Mutating an antibody Fv against a Sphingobacteriales cysteine methyltransferase

Target, the cysteine methyltransferase (possibly a single domain of it): MPKESPNLAKDFYTIVYEIVEQIPFGRVTTYGAIANAIGSKKSSRLVGIAMNHSHEIAPNLPAHRVVNRSGILTGQHHFLGEKSMIKLLTDEGLTIENNHVQQFEHIFWDPLNEL

Starting Fv, with heavy (H:) and light (L:) chains each numbered sequentially: VH: DVQLQESGPSLVKPSQTLSLTCSVTGDSVTSEFWSWIRKFPGNRLEYMGYVYSDGGAYYNPSLKSRISITRDTSKNQYYLDLNSVTTEDTATYYCANAYLRYWGQGTLVTVSA VL: DIVLTQSPATLSVTPGNSVSLSCRASQSILFILHWYQQKSHESPRLLIKYADTLQSGIPSRFSGSGSGTDFTLSINSVETEDFGMYFCQQDFSELYTFGGGTKLEIK

Structure prediction before any mutation:
Amino acid sequence: MPKESPNLAKDFYTIVYEIVEQIPFGRVTTYGAIANAIGSKKSSRLVGIAMNHSHEIAPNLPAHRVVNRSGILTGQHHFLGEKSMIKLLTDEGLTIENNHVQQFEHIFWDPLNEL
Amino acid sequence: DVQLQESGPSLVKPSQTLSLTCSVTGDSVTSEFWSWIRKFPGNRLEYMGYVYSDGGAYYNPSLKSRISITRDTSKNQYYLDLNSVTTEDTATYYCANAYLRYWGQGTLVTVSA
Amino acid sequence: DIVLTQSPATLSVTPGNSVSLSCRASQSILFILHWYQQKSHESPRLLIKYADTLQSGIPSRFSGSGSGTDFTLSINSVETEDFGMYFCQQDFSELYTFGGGTKLEIK
């Protein structure tokens, strides 16, 4: 549900969350891929911060589907509640070993190319 | 209703370990990450760190060699251990939830010979 | 570390008047700034999240604004129950930090 925002930082968060909502079940993307799709490749750190706060701002967002460029679950510590980031991903049929999504190249979703 | 309550000694001698307990009711200690914050004389607040839902922890770098935050899921409690205290560690200590919405009432700990 | 500088340190006001409290960050924290009230012998009370989002149960005379490095908490028509300490807090970085506080006291 979009709402009027008086500043550009909130518009950026809205755009990030809209992209994340489109990540298909059983697929993952990266902070950098989202930043690139927004047209701001250098903003992957800001995407990471937006994802960390998504658990409070947009709690139904599939935040578990966003990983780092190596397929590592660097955002796992921000998942609150009964299901971990690992559990949410394995419930979707993904295999996680040593905090790393297996078969990453096969499940990677690039919003620039696939949205 | 989520409630948090600090417990532990109110007086600790220099060089000893300050150990505090936070008892959580109305929520499971595994369903959030849980914080310790302290307020010094003069009203300065310092975030000390938190324990994650999986038992890992984050610590303020200024405390990194002296601090441990742990949990006990069977008792629904989490703990602060601060080693090698000095009088500069005299403060009111608070436990709080992940987003600092729910706070304990605070417990004053004085470090004095 | 992101340093939050609150001003003024003390603000004296007659009840019924309006006030504004300032919080300045040492670097941009976007809108990731929160406000707390702490009265004597009480725990901090969350007032505003994310610069401008009034929390449930907080009177509408409280409001927040700002982004980047400059943030303001406003109290329209201060009431006697509003006297106490006010702190800003950021969690833009992993190390959460608080401002030094503003004491709101009766004139």
């Amino acid at each position: 549900m979009p709402k009027e925002s008086p500043n550009l930082a909130k518009d950026f968060y809205t755009i990030v969350y809209e992209i994340v909502e489109q990540i298909p079940f059983g697929r993952v993307t990266t902070y950098g891929a989202i930043a690139n799709a927004i047209g701001s490749k250098k903003s992957s750190r800001l995407v990471g911060i937006a994802m960390n706060h998504s658990h409070e701002i947009a709690p139904n967002l599939p935040a578990h589907r966003v990983v780092n460029r190596s397929g590592i679950l660097t955002g796992q510590h921000h998942f609150l509640g009964e299901k971990s980031m690992i559990k949410l991903l394995t419930d979707e049929g993904l295999t996680i070993e040593n905090n790393h999504v297996q078969q990453f190249e096969h499940i990677f979703w690039d919003p620039l190319n696939e949205l | 209703d989520v409630q948090l309550q600090e417990s532990g000694p109110s007086l600790v001698k220099p060089s000893q370990t300050l150990s505090l307990t936070c008892s959580v009711t109305g929520d499971s200690v595994t369903s959030e990450f849980w914080s310790w914050i302290r307020k010094f004389p003069g009203n300065r607040l310092e975030y000390m760190g938190y324990v994650y839902s999986d038992g890992g922890a984050y610590y303020n770098p200024s405390l990194k060699s002296r601090i441990s935050i742990t949990r006990d899921t069977s008792k629904n409690q989490y703990y602060l251990d601060l080693n090698s205290v000095t009088t500069e560690d005299t403060a009111t200590y608070y436990c709080a939830n992940a987003y600092l919405r729910y706070w304990g009432q605070g417990t004053l700990v004085t470090v004095s010979a | 570390d992101i340093v939050l500088t609150q001003s003024p340190a003390t603000l004296s006001v007659t009840p019924g008047n309006s006030v504004s409290l300032s919080c300045r960050a040492s670097q941009s924290i976007l809108f990731i700034l929160h406000w707390y009230q702490q009265k004597s012998h009480e725990s901090p009370r969350l007032l505003i999240k994310y610069a401008d989002t009034l929390q449930s149960g907080i009177p509408s005379r409280f409001s927040g604004s700002g982004s980047g490095t400059d943030f303001t908490l406003s109290i329209n028509s201060v009431e006697t129950e509003d006297f106490g300490m006010y702190f800003c807090q950021q969690d833009f970085s992993e190390l959460y930090t608080f401002g030094g506080g503003t004491k709101l006291e009766i004139k």

All the complexes here were modeled, so the structures and binding outcomes are predictions rather than measurements.

Under H:Arg101Ser + L:Tyr50Ile, predicted binding was far worse than for the starting Fv. H:Arg101 had formed a salt bridge with Glu56 (unprefixed residues are the target's), while L:Tyr50, in CDR-L2, had hydrogen-bonded to His53 and Glu56 and lain against both and Ile57. The variant could not be placed reliably on the target. Serine has no charge and isoleucine no hydroxyl, so either loss may have mattered, and the start remained the working design.

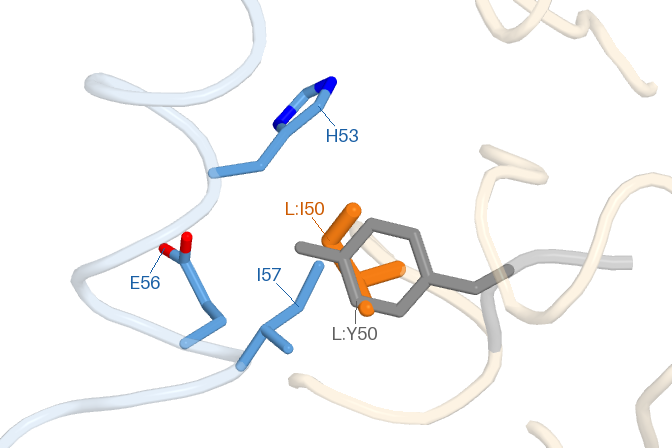
L:Tyr50Ile beside His53, Glu56 and Ile57, with the old side chain gray, the new one orange and target residues blue. These views use one predicted model apiece and draw its polar contacts as dashes; the text follows the consensus of the predictions, so the two can differ.

Carrying H:Ser53Glu + L:Tyr50Arg, the Fv was predicted to be a much weaker binder than the working design. H:Ser53, in CDR-H2, had only grazed Phe79, so the substantial contacts at stake were again those of L:Tyr50. Arginine might seem a natural partner for Glu56, but no dependable complex emerged to show what either new side chain did.

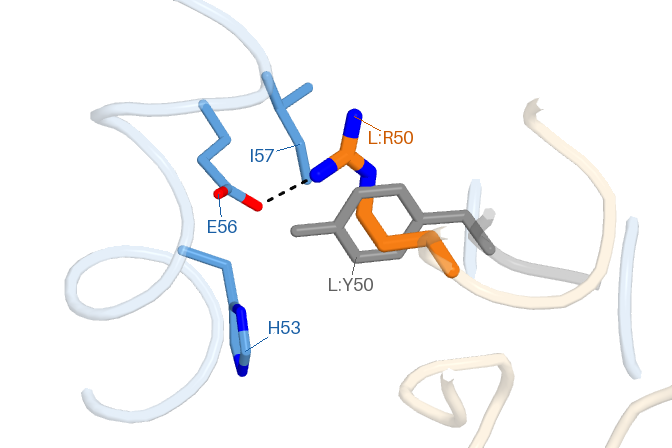
L:Tyr50Arg with the target's His53, Glu56 and Ile57.

The computed verdict on L:Ile32Thr + L:Tyr50Arg was greatly reduced binding, again without a settled binding mode. L:Ile32, in CDR-L1, had rested against Tyr13 and His53, and threonine offers less hydrophobic surface to those rings. Still, the replacement of L:Tyr50 was the common thread so far, which made it the main suspect.

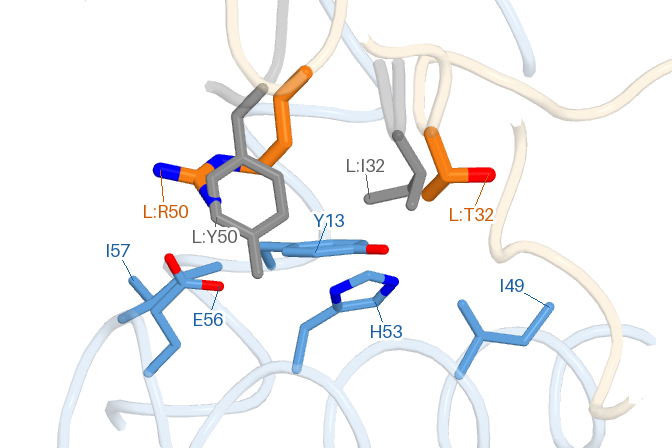
L:Tyr50Arg + L:Ile32Thr with Tyr13, Ile49, His53, Glu56 and Ile57.

When H:Tyr52Ser + L:Leu30Asp was made, the Fv was expected to bind about equally well. The serine gave up the tyrosine's packing on His77. L:Leu30 had touched Ala9 and Tyr13, whereas the aspartate hydrogen-bonded to the backbone of Phe12 and Tyr13, at the price of sitting near the like-charged Asp11. The Fv shifted, gaining light-chain contacts with Tyr13 and His53 and losing heavy-chain ones with Leu80 and Gly81. The exchanges seemed to cancel, and neither mutation was kept.

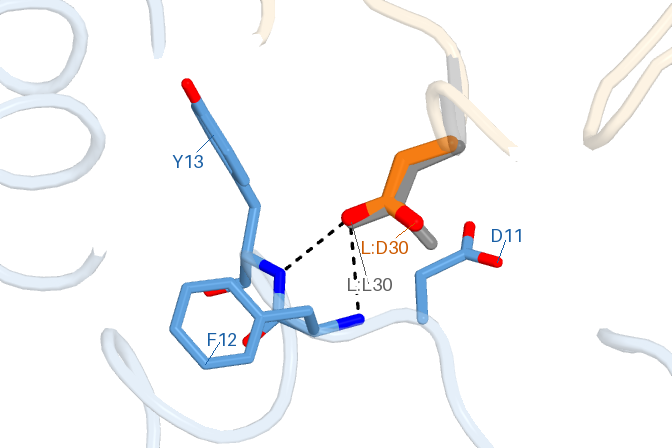
L:Leu30Asp with Asp11, Phe12 and Tyr13, the old binder superposed on the new pose.

With H:Tyr50Gln + H:Tyr99Arg, the Fv appeared in the model to bind more tightly, and this became the working design. Neither residue at H:50 made a persistent target contact. In CDR-H3, H:Tyr99 had packed against Glu56 and Leu80, and the arginine kept only Glu56. A positive charge near that glutamate is plausible chemistry, but no salt bridge appeared, and the contacts did not explain the gain.

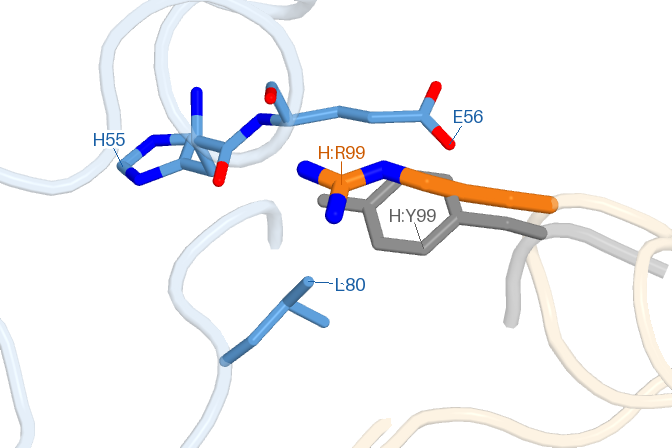
H:Tyr99Arg with His55, Glu56 and Leu80.

Under H:Glu32Gly, predicted binding was better, and the mutation was carried forward. The glutamate, in CDR-H1, had merely brushed Leu80, and the glycine made only glancing contact with the loop from Phe79 to Gly81. Nearby, H:Asp54 gained a hydrogen bond to His77 and H:Arg99 one to His78, while H:Ser31 lost its backbone bond to Gly81. Removing the side chain probably gave the heavy chain the room or flexibility to settle differently against this loop.

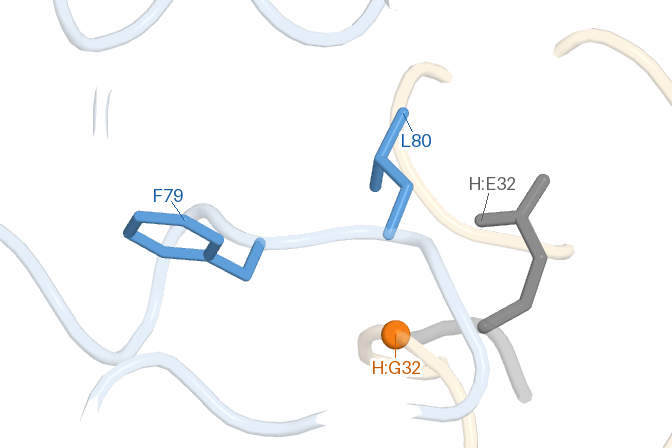
H:Glu32Gly next to Phe79 and Leu80.

Carrying H:Ser31Arg + L:Phe31Asp, the Fv was modeled as a stronger binder, and both mutations joined the working design. H:Ser31 had skimmed Leu80, Gly81 and Glu82, whereas the longer arginine packed against Glu82. L:Phe31 had lain across Ala9, Lys10, Tyr13 and Ile57. The aspartate let go of Ile57 but held Ala9 and Tyr13, adding a salt bridge to Lys10 and a hydrogen bond to Tyr13. H:Ala98 also reached Leu80, although contacts from H:Phe33 to His78, H:Asp54 to His77 and L:Ile32 to Tyr13 lapsed. Both new charges complemented their neighbors, and the credit could not be divided.

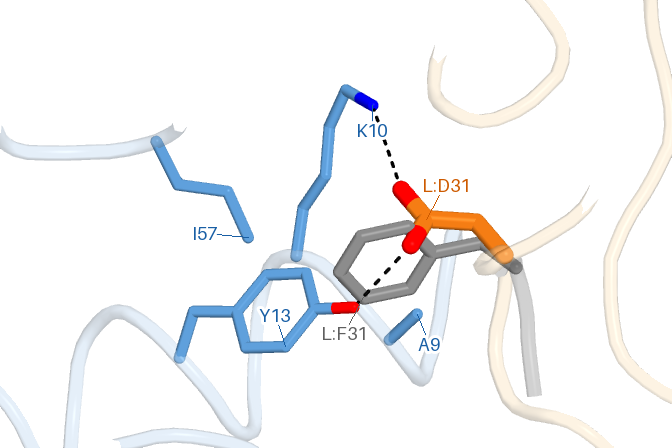
L:Phe31Asp with Ala9, Lys10, Tyr13 and Ile57.

The predicted verdict on L:Asp31Trp + L:Ile32Gly was sharply reduced binding. Tryptophan covered the same residues as the original phenylalanine and hydrogen-bonded to the Ala9 backbone, but the Lys10 salt bridge and the hydrogen bond to Tyr13 were gone. Glycine, meanwhile, gave up the isoleucine's packing on His53. Extra aromatic surface apparently could not repay these combined losses.

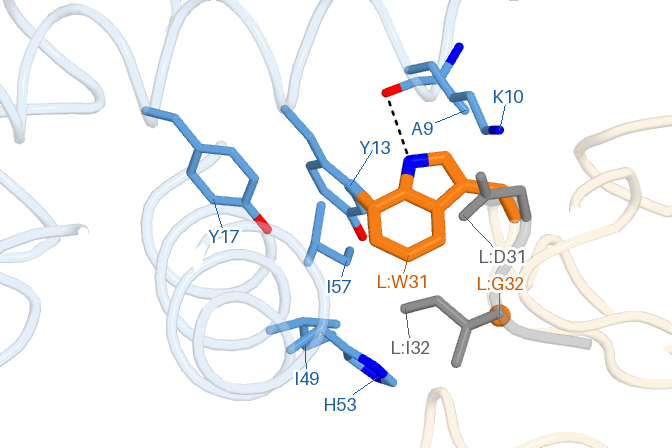
L:Asp31Trp + L:Ile32Gly with Ala9, Lys10, Tyr13, Tyr17, Ile49, His53 and Ile57.

When H:Gly32Leu was made, the Fv was expected to bind far worse. The leucine did pack against Leu80, which glycine had hardly reached, but H:Phe33 and H:Ala98 both lost their hold on that residue, and L:Asp91 stopped packing on His53. Since glycine had outperformed both glutamate and leucine, the likely problem was a bulky side chain, whatever its polarity.

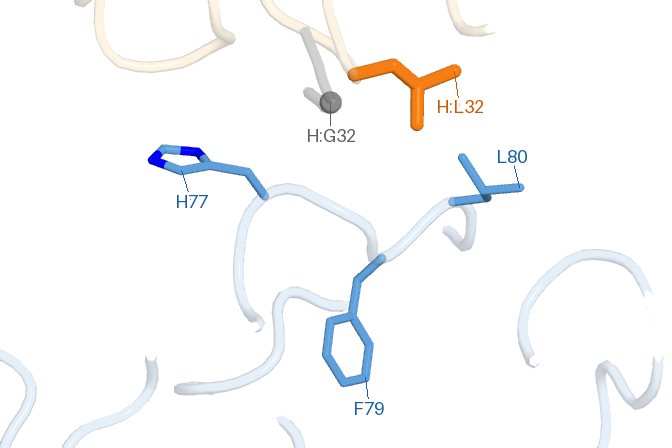
H:Gly32Leu with His77, Phe79 and Leu80.

With H:Phe33Trp + L:Leu30Asp, the Fv appeared in the model to bind much less tightly. H:Phe33 had packed against Leu80 and L:Leu30 against Tyr13, and the variant had no trustworthy placement. L:Leu30Asp had been tolerated earlier, which cast suspicion on the larger tryptophan ring, though that was in a different background with a different partner mutation.

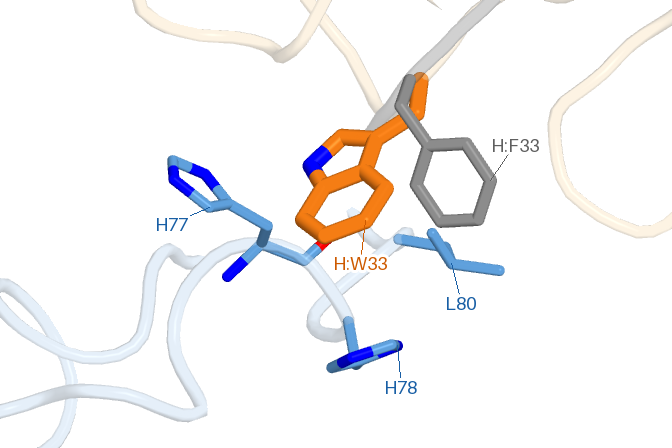
H:Phe33Trp with His77, His78 and Leu80, the variant overlaid on the earlier design's pose.

Under L:Phe92Leu, predicted binding was worse. The phenylalanine, in CDR-L3, had spanned Leu46 and Ile49 on one face of a target helix, while leucine reached only Ile49. H:Arg99 also lost a hydrogen bond to the Asn52 backbone, and L:Asp91 its packing on His53. Hydrophobicity alone seemed insufficient here, and the ring's reach probably helped seat the Fv along the helix.

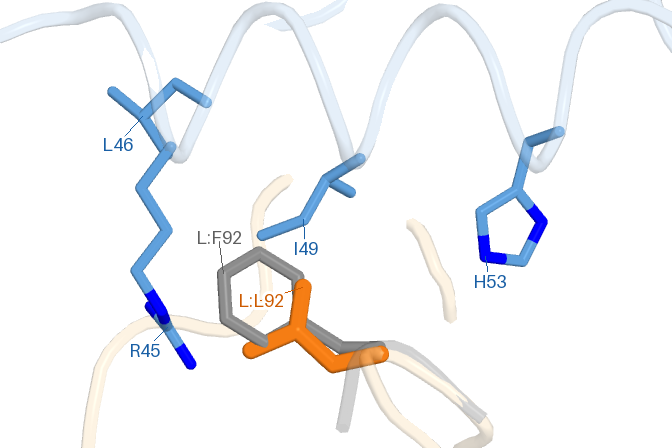
L:Phe92Leu with Arg45, Leu46, Ile49 and His53.

Carrying L:Lys49Arg + L:Tyr50Arg, the Fv was predicted to be a far weaker binder. Arginine at framework position L:49 preserved the lysine's salt bridge to Glu56, and L:Arg50 added another while packing on Glu56 and Ile57. However, the tyrosine's hydrogen bond and packing with His53 vanished, as did the packing of L:Asp91 on that histidine. More charge around Glu56 seemed a poor substitute for holding His53, in keeping with the other variants lacking L:Tyr50.

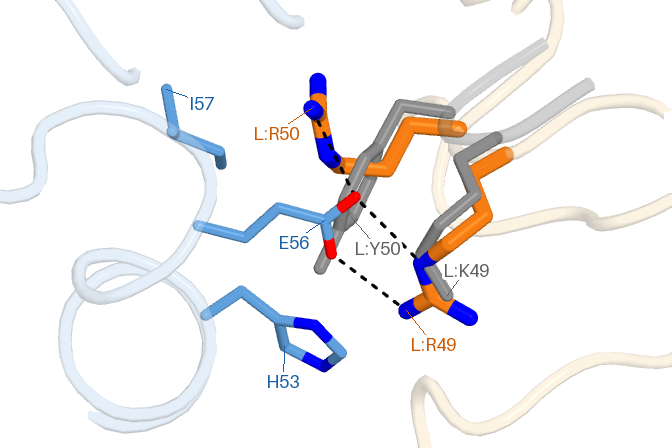
L:Tyr50Arg + L:Lys49Arg with His53, Glu56 and Ile57.

The computed verdict on H:Asp54Pro + L:Asp91Glu was greatly reduced binding. H:Asp54 had been only marginally in touch with His77, whereas L:Asp91 had packed against His53 and hydrogen-bonded to it through the backbone. Proline could have distorted CDR-H2, or the longer glutamate could have crowded His53, but the modeled complex was too uncertain to tell.

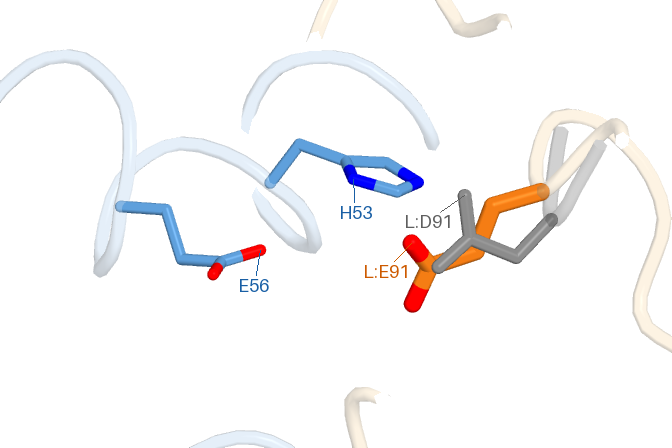
L:Asp91Glu with His53 and Glu56, the variant overlaid on the earlier design's pose.

When H:Arg99Tyr was made, restoring the original residue, the Fv was expected to bind about as well as before. Tyrosine kept the arginine's hydrogen bonds to the Asn52 backbone and His78, and its packing on Glu56, while trading His53 for Leu80. H:Phe33 moved from Leu80 to His78. A positive charge thus looked dispensable here, a reason not to credit the earlier gain to arginine alone. The working design retained H:Arg99.

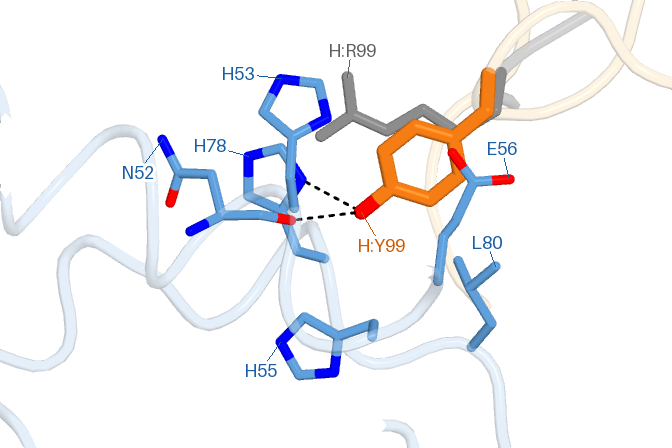
H:Arg99Tyr with Asn52, His53, His55, Glu56, His78 and Leu80.

With H:Tyr52Gln + H:Ala98Leu, the Fv appeared in the model to bind much less tightly. H:Tyr52 had rested on His77 and H:Ala98 on Leu80, and no convincing complex formed after the change. Because an earlier variant had tolerated losing that tyrosine, crowding by leucine near Leu80 was the more attractive explanation, though it was not tested alone.

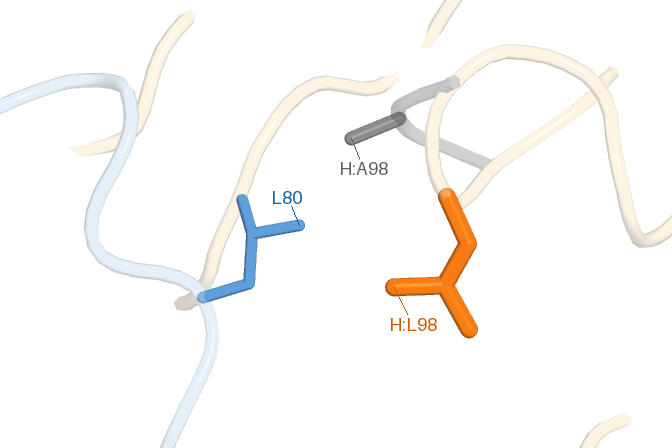
H:Ala98Leu beside Leu80, the variant overlaid on the earlier design's pose.

Under L:Leu30Arg, predicted binding was far worse. The leucine had packed against Tyr13, but the Fv now adopted a different pose, with the arginine forming a salt bridge to Glu114 and a hydrogen bond to the Phe108 backbone, close to the like-charged Arg27. These contacts lay outside the original site. A long cationic side chain may have fitted poorly near Tyr13 and Lys10, where aspartate had once been accommodated.

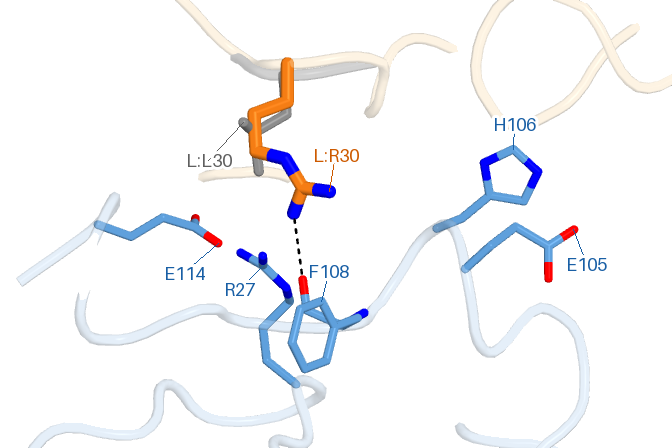
L:Leu30Arg with Arg27, Glu105, His106, Phe108 and Glu114, the old binder superposed on the new pose.

Carrying H:Arg99Lys + L:Phe92Leu, the Fv was modeled as a weaker binder. Lysine kept the charge but lost the hydrogen bonds to Asn52 and His78, only brushing its neighbors, and leucine again missed Leu46. H:Phe33 gained His77, while the L:Asp31 salt bridge to Lys10 and the L:Asp91 packing on His53 disappeared. L:Phe92Leu had been unfavorable by itself, so any cost of the lysine remained unclear.

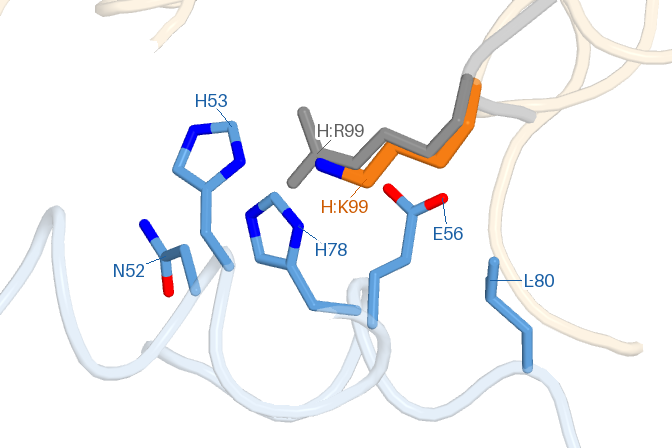
H:Arg99Lys with Asn52, His53, Glu56, His78 and Leu80.

The best design overall therefore carried H:Ser31Arg + H:Glu32Gly + H:Tyr50Gln + H:Tyr99Arg + L:Phe31Asp. It had a confidently modeled interface and was predicted to bind far better than the start.

Final Fv: VH: DVQLQESGPSLVKPSQTLSLTCSVTGDSVTRGFWSWIRKFPGNRLEYMGQVYSDGGAYYNPSLKSRISITRDTSKNQYYLDLNSVTTEDTATYYCANARLRYWGQGTLVTVSA VL: DIVLTQSPATLSVTPGNSVSLSCRASQSILDILHWYQQKSHESPRLLIKYADTLQSGIPSRFSGSGSGTDFTLSINSVETEDFGMYFCQQDFSELYTFGGGTKLEIK

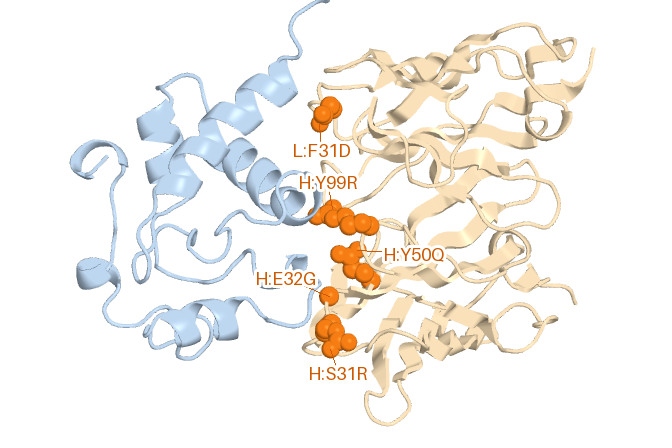
The final complex, with the target pale blue, the binder pale orange and the side chains that differ from the start as orange spheres.

The predictions favored a binder centered on the helix bearing His53 and Glu56. They supported keeping tyrosine at L:50 for both packing and hydrogen bonds, L:Ile32 and L:Asp91 against His53, L:Lys49 paired with Glu56, and an aromatic ring at L:92 spanning Leu46 and Ile49. At H:99, either arginine or tyrosine could link Asn52 to His78. On the N-terminal helix, the favored arrangement set L:Asp31 and L:Asp52 against Lys10, with L:Leu30 on Tyr13. At the Leu80 loop, it was glycine at H:32, with H:Phe33 and the small H:Ala98 touching Leu80 and H:Arg31 reaching Glu82.

The clearest things to avoid, by these predictions, were bulk at H:32, arginine at L:30 and leucine at L:92. Replacing L:Tyr50 and enlarging H:33, H:98 or L:91 also fared badly, though only ever alongside another mutation.